The target was holo-[acyl-carrier-protein] synthase from Bacilli.

Target sequence: MIAGLGIDVTDIARIRSAVAHNHHFIDRVLTKQEIEQLEPMSDKRRIEYVAGRFSAKESYSKAYGSGLGSAVRFQDLTIVDNAQGKPVVVSHPFDGNAFVSISHTNDIVMTEVILEQKNRG

Starting nanobody, numbered sequentially along the chain: EVQLVESGGGLVQPGGSLTLSCAASGFTSSIDLMAWYRQAPGKKRELVAFIFSGGSTSYMDSVKGRFTISRDNAKNSVYLQMNSLRAEDTAVYYCAANDSSSNDFSWGQGTLVTVSS

This is the structural model for those sequences.
Amino acid sequence: MIAGLGIDVTDIARIRSAVAHNHHFIDRVLTKQEIEQLEPMSDKRRIEYVAGRFSAKESYSKAYGSGLGSAVRFQDLTIVDNAQGKPVVVSHPFDGNAFVSISHTNDIVMTEVILEQKNRG
Amino acid sequence: EVQLVESGGGLVQPGGSLTLSCAASGFTSSIDLMAWYRQAPGKKRELVAFIFSGGSTSYMDSVKGRFTISRDNAKNSVYLQMNSLRAEDTAVYYCAANDSSSNDFSWGQGTLVTVSS
């Protein structure tokens, strides 16, 4: 059963500016596991990664029904790229499945999160 | 169909060691990510460690240096070597695997680890 759906559109320039002007921005948005994936990336890929995760975490909070804040925080969510480059939600507060899709142009990132409640056995 | 079967849980004294094993079967495509989660009574399930098919690993901070995740790709199996166990490691440990094609997680039934004197 689908328990929630959220989408988000974020300007990459907004994220580039936040990263450039706030050296704590990345540590605020990303968990340690996400930062481990970020470290070897080129500068362009790093901004796309951070923007994608920021947007995906916004989409998650909308799907959860609370927005980002005390109920769902950036650090409550870990989304890593698998070997094929597909984002996978590996840690999150919802008791069920979370699916994420991330797409971007040069200027915009768009994300979608679906929350699915587990079948009871 | 898809099954994950954990084993190796039990009662151990503080400072002791356990090895958890998980065998995955029924996947139609390759398993890219395998992971261990744990859930203590009254707490949220938390990610303990994960490992990609290429060998890259990640651990939660509280287990770094004590726990080691490994996998055998030929057997579709993942292992968690737990050393220097503490009372706070007491939990049901769940194996999980992510199918590379479906972006869905499959879960095992869990194995109980109790660390108590």

None of these binders was made or assayed, and every structure and binding effect described is a prediction.

The first step changed the binder's Tyr59 to Arg, in CDR2, where the tyrosine only grazed the target's Gln33. Computed binding went down, and the variant could not be placed on the target with confidence. So faint a contact hardly explained the loss, and the starting design remained the current lead.

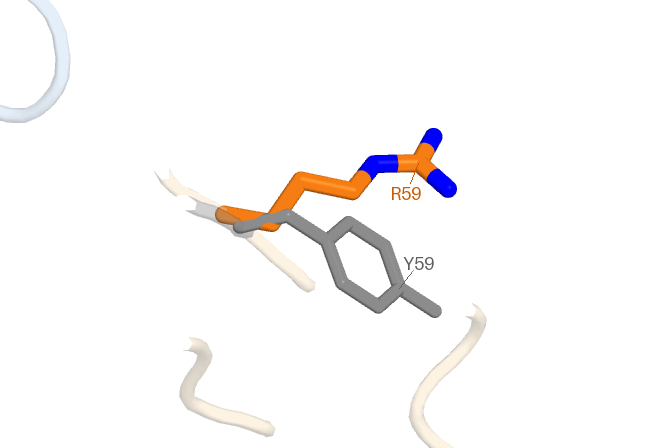
Tyr59 to Arg, with the old side chain gray and the new one orange; target residues, otherwise blue, are too distant to appear. Here and below, any dashes link polar atoms that lie close in one sampled model; the text follows the consensus of the predictions, so the two can differ.

Next came Asp104 to Met in CDR3, where the aspartate lay against the target's Phe99. Predicted binding fell, and no reliable pose emerged. Methionine often suits an aromatic neighbor, but the loop may have needed a shorter, polar residue here.

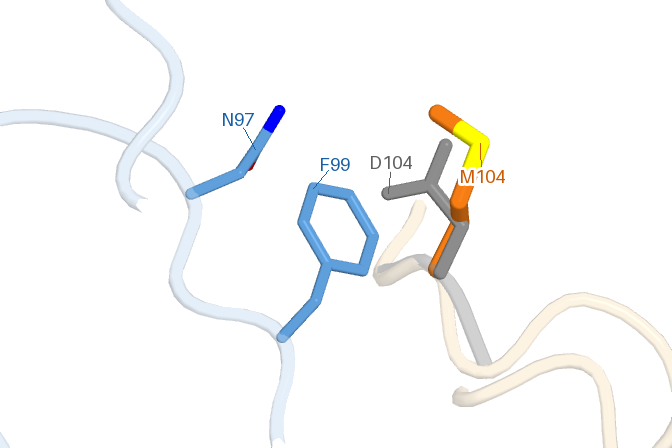
Asp104 to Met, beside the target's Asn97 and Phe99.

The mutation Ser58 to Lys replaced a CDR2 hydroxyl that hydrogen-bonded to Glu36, on a target helix. Computed binding dropped sharply, leaving the complex uncertain. Although lysine could in principle pair with glutamate, it was probably too long for a gap that serine already spanned.

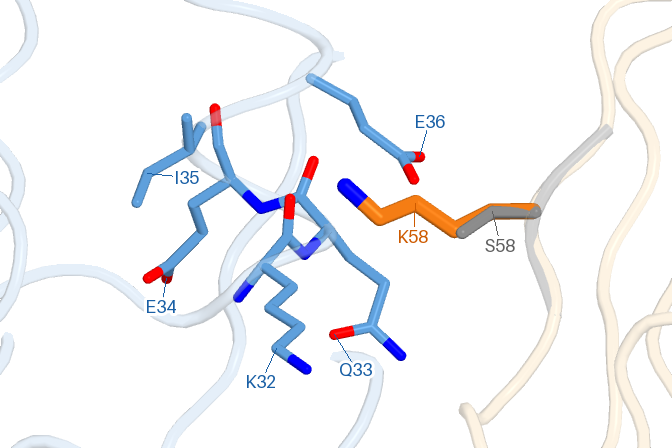
Ser58 to Lys, laid onto the earlier pose, with target residues Lys32 through Glu36.

In CDR3, Ser100 to Ile altered a residue that just brushed the target's Gln84 and Lys86. Modelled binding went down. No dependable structure showed why, though a branched hydrocarbon may have been a poor match for those polar neighbors.

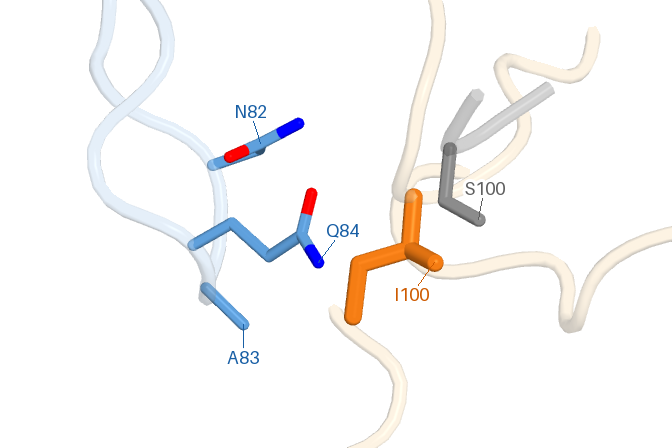
Ser100 to Ile, near the target's Asn82, Ala83 and Gln84.

Further along that loop, Asn103 to Tyr exchanged an amide resting on the target's Lys86 for an aromatic ring. Predicted binding declined, and the binder's placement became unclear. The ring was perhaps too bulky to lie along this target strand.

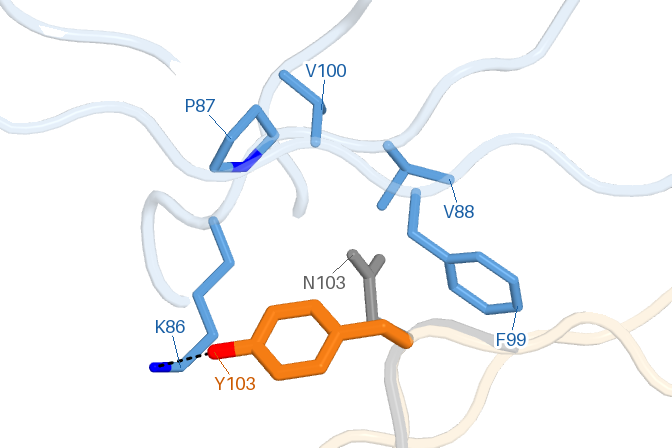
Asn103 to Tyr, with target residues including Lys86, Val88 and Phe99.

The following step, Tyr59 to Ser, put a small side chain at the binder position that skimmed the target's Gln33. Computed binding went down, with no trustworthy pose. Since both arginine and serine fell short, the tyrosine ring may have helped support the nanobody's own structure.

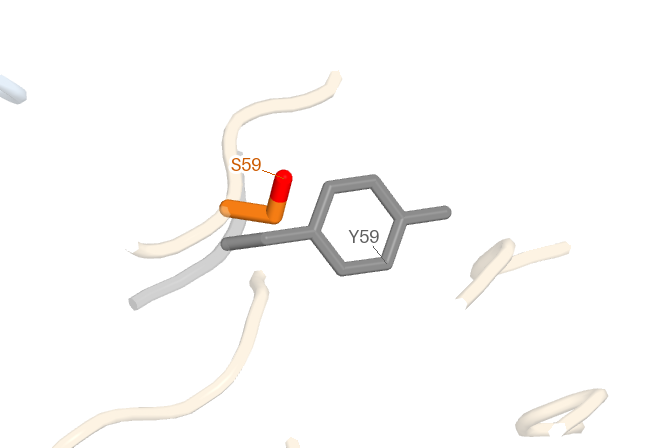
Tyr59 to Ser, with no target residue near enough to draw.

Asp32 to Asn removed a charge from CDR1. The aspartate sat against the target's Asn82 and hydrogen-bonded to the backbone of Ala83. Predicted binding fell steeply, and no convincing complex was found. Asparagine has nearly the same shape but trades an acceptor oxygen for a donor group, which suggested that the carboxylate itself mattered.

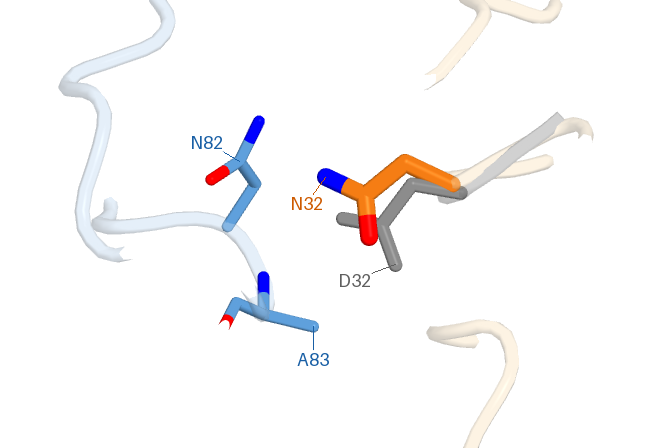
Asp32 to Asn, overlaid on the earlier pose beside the target's Asn82 and Ala83.

With Ser58 to Tyr, the binder hydroxyl that bonded to the target's Glu36 moved to the end of a large ring. Computed binding went far down, and the pose was unresolved. As with lysine, the likeliest trouble was a lack of room beside the helix.

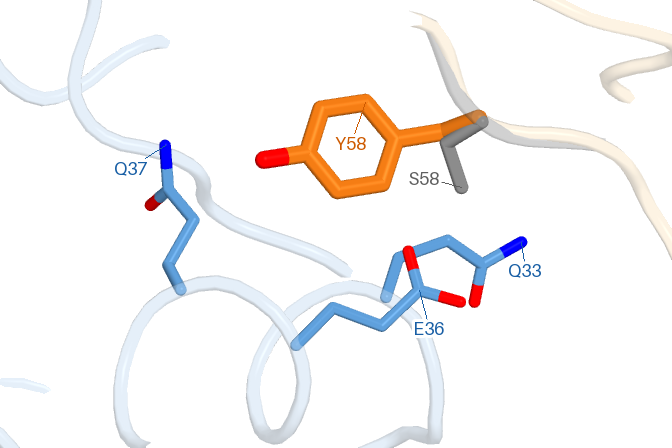
Ser58 to Tyr, placed on the earlier pose with the target's Gln33, Glu36 and Gln37.

Asn103 to Asp placed a negative charge on the binder residue that leaned on the target's Lys86. The result was a large drop in predicted binding. A salt bridge might have seemed likely, but no firm pose appeared, and the original contacts did not explain the loss.

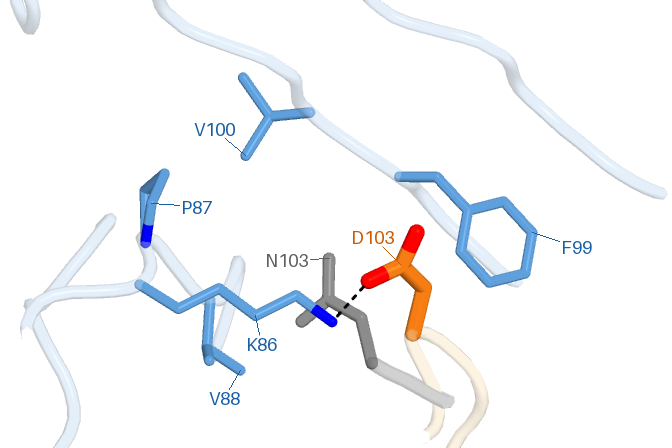
Asn103 to Asp, with target residues including Lys86, Pro87 and Phe99.

In CDR2, Phe52 to Leu trimmed a side chain that lay across the target's Asp81 and Asn82. Computed binding went up, and this variant became the current lead. Leucine kept only the Asn82 contact. Elsewhere, the binder's Asn103 gained contact with the target's Phe99, while framework Tyr37 lost its packing against the target's Val90. The smaller side chain may have let the nanobody settle more comfortably against the strand.

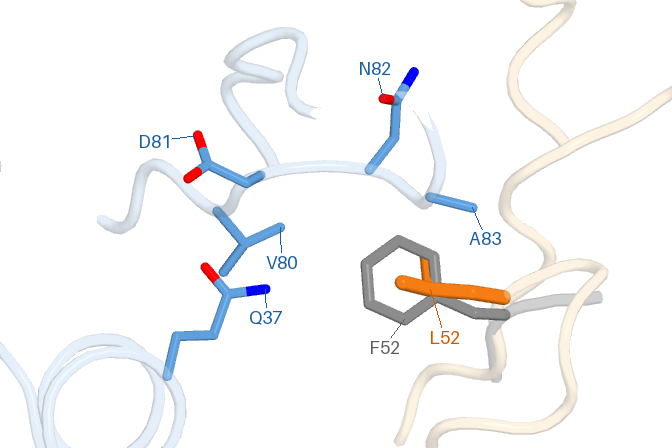
Phe52 to Leu, with the target's Gln37 and Val80 through Ala83.

Ser58 to Tyr was then tried with Leu52 in place, the serine still hydrogen-bonded to the target's Glu36. Modelled binding plunged, and the variant had no credible placement. The change at position 52 had apparently opened no space for a ring here.

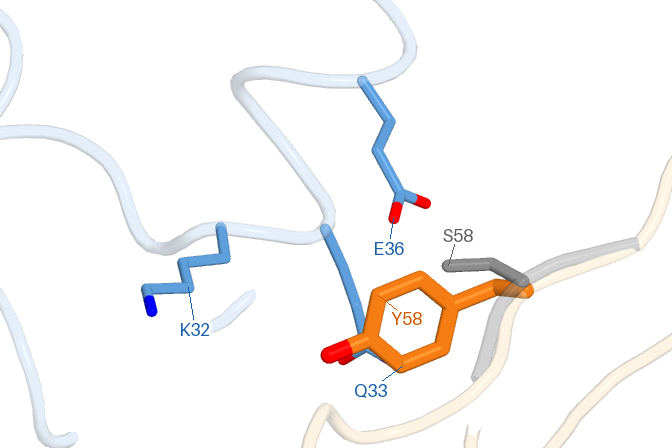
Ser58 to Tyr, superimposed on the earlier pose near the target's Lys32, Gln33 and Glu36.

The next mutation was Asn103 to Met, at a binder position that now touched the target's Phe99. Predicted binding went down. Methionine retained that contact, and the binder's Tyr37 regained its packing with the target's Val90, so the contacts offered no clear reason for the decline.

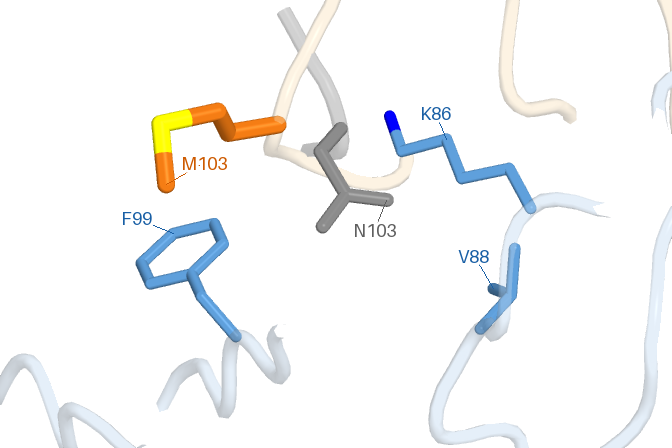
Asn103 to Met, among the target's Lys86, Val88 and Phe99.

Asn103 to Asp was also made on the current lead, replacing the same amide beside the target's Phe99. Computed binding held about level, and the mutation was not kept. Aspartate stayed against Phe99 and formed a salt bridge with the target's Lys86, a gain possibly offset by the cost of stripping water from the charges. The same mutation had been very costly alongside Phe52, so its effect depended on the rest of the binder.

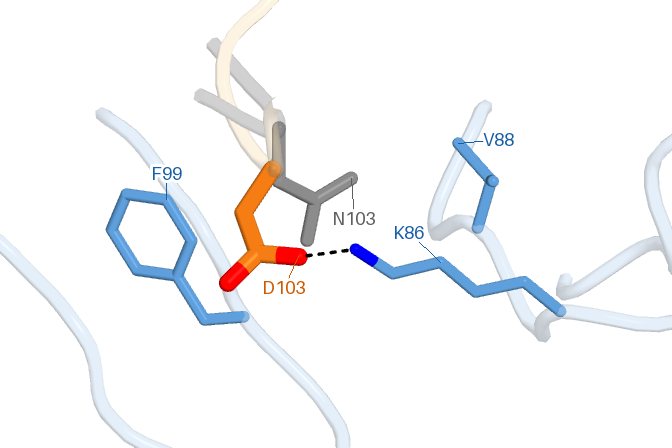
Asn103 to Asp, shown with the target's Lys86, Val88 and Phe99.

Phe50 to Met swapped the CDR2 ring resting on the target's Val80 for a flexible chain. Predicted binding went down heavily, with no well-defined complex. Hydrophobicity alone seemed insufficient, and the broad, rigid face of phenylalanine probably mattered.

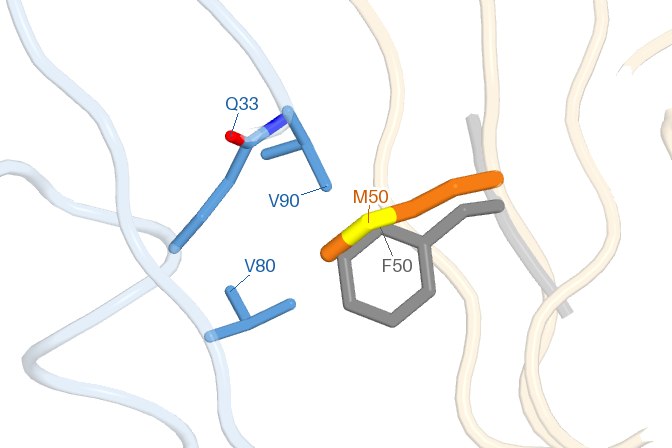
Phe50 to Met, near the target's Gln33, Val80 and Val90.

Back in CDR1 came Asp32 to Val. In the current lead, the aspartate nestled against the target's Asn82 and Ala83, hydrogen-bonding to the former and to the backbone of the latter. Computed binding fell a long way, and no pose could be trusted. Valine's side chain cannot form either bond, a likely part of the cost.

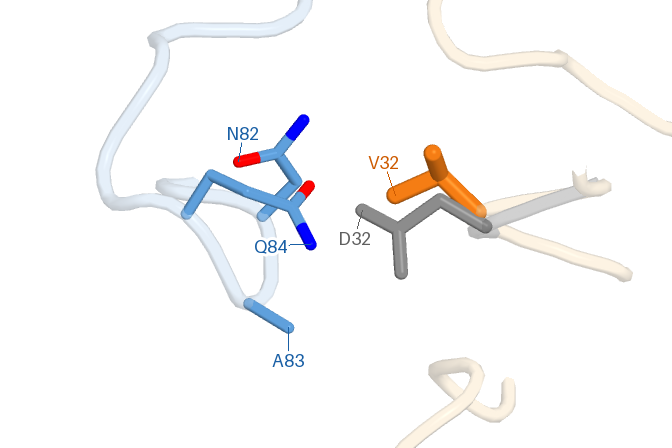
Asp32 to Val, laid onto the earlier pose with the target's Asn82, Ala83 and Gln84.

Ser101 to Asp changed a CDR3 residue that had no consistent target contact in the current lead. Predicted binding rose, and Asp101 was carried forward with Leu52. Its backbone hydrogen-bonded to the target's Lys86, as the serine's had in the starting design. Because that bond used the main chain, aspartate may have helped indirectly, by shaping the loop or through a general attraction to the lysine.

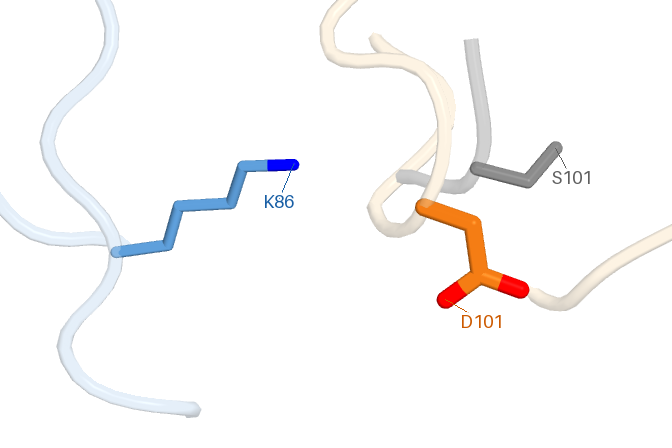
Ser101 to Asp, next to the target's Lys86.

On this new lead, Asp32 to Thr put a hydroxyl where the binder's carboxylate bonded to the target's Asn82 and the Ala83 backbone. Computed binding dropped markedly, and the model gave no settled arrangement. A neutral, branched side chain apparently could not stand in for aspartate, even when polar.

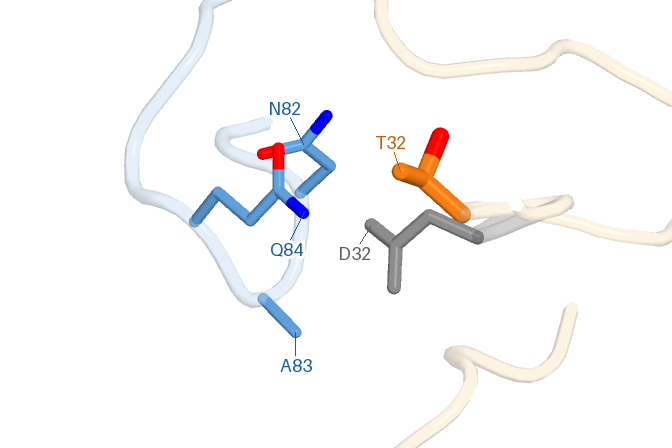
Asp32 to Thr, overlaid on the earlier pose by the target's Asn82, Ala83 and Gln84.

Asp32 to Glu preserved the binder's charge facing the target's Asn82 and Ala83 but extended it by one carbon. Modelled binding went down sharply, without a reliable pose. Taken with asparagine, valine and threonine, this suggested that the site needed both the carboxylate and aspartate's short reach.

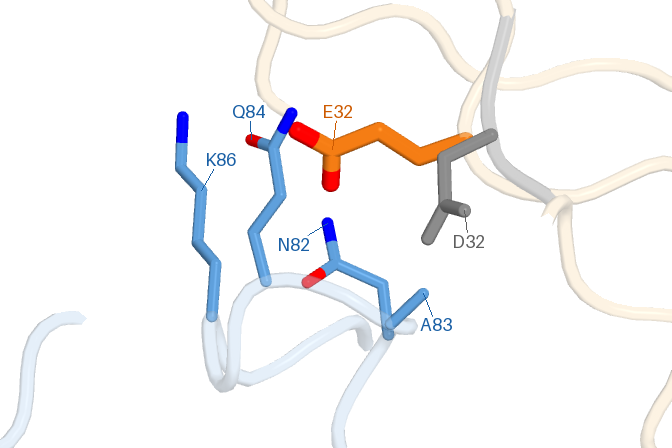
Asp32 to Glu, set on the earlier pose with the target's Asn82, Ala83, Gln84 and Lys86.

Gly54 to Asn added a side chain at a CDR2 position that made no lasting contact with the target. Computed binding went up substantially, making this variant the current lead. The asparagine lay against the target's Ala83, and plausibly extended the interface around the loop already held by the binder's Asp32.

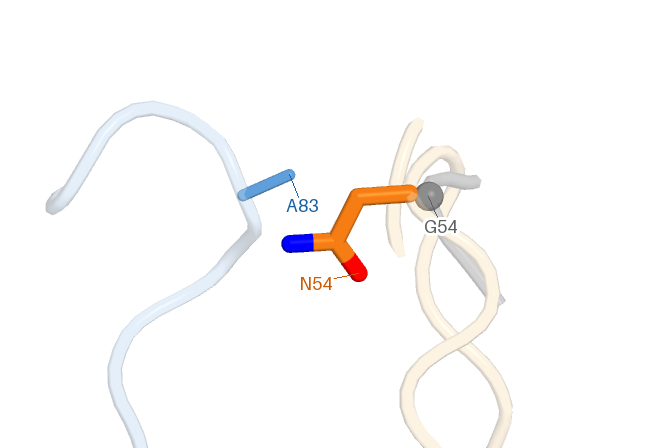
Gly54 to Asn, beside the target's Ala83.

The best design overall combined Phe52 to Leu, Gly54 to Asn and Ser101 to Asp. Its predicted binding was far above that of the start, and its interface was modelled with confidence.

Final sequence: EVQLVESGGGLVQPGGSLTLSCAASGFTSSIDLMAWYRQAPGKKRELVAFILSNGSTSYMDSVKGRFTISRDNAKNSVYLQMNSLRAEDTAVYYCAANDSDSNDFSWGQGTLVTVSS

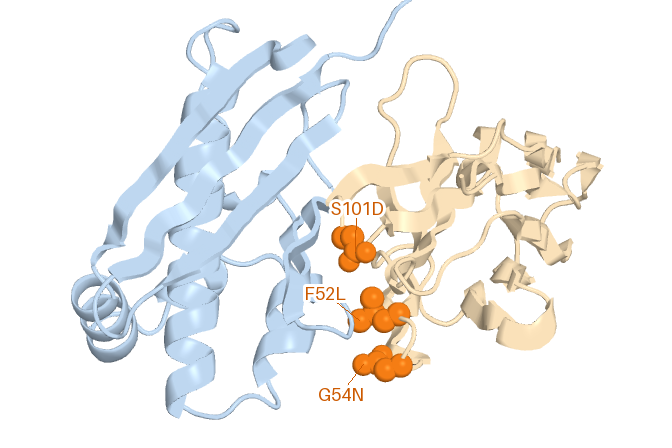
The whole final complex, with the target pale blue, the binder pale orange and the side chains that differ from the start as orange spheres.

Taken together, the predictions favored a binder that fitted closely around the target's Asn82 and Ala83. That meant aspartate at binder position 32, leucine over phenylalanine at 52, and asparagine over glycine at 54. Serine was preferred to isoleucine at 100, and in the final model it hydrogen-bonded to the target's Asn82 and Gln84. At the target helix, the binder's small Ser58 bonded to Gln33 and Glu36, while framework Asp61 and Lys64 formed salt bridges with the target's Lys32 and Glu36, respectively.

The valines on the target's strands were covered mostly by hydrophobic side chains. The binder's Phe50 met Val80, its Leu33 and Leu47 met Val90, and its Asn98 and Phe105 met Val88, while its Tyr37 bonded to the Val90 backbone. Of these binder residues, only Phe50 was varied. In CDR3, the predictions favored aspartate at 101, although its bond to the target's Lys86 did not persist in the final model, and asparagine at 103, which ended up bonded to the target's Pro87 backbone.

The changes to avoid, by these predictions, were altering the charge or length of the binder's Asp32, adding bulk at 58 or 103, giving up the rings at 50 or 59, and putting hydrophobic side chains at 100 or 104. A complementary charge was no guarantee of better computed binding, and appeared useful only where the side chain also fitted.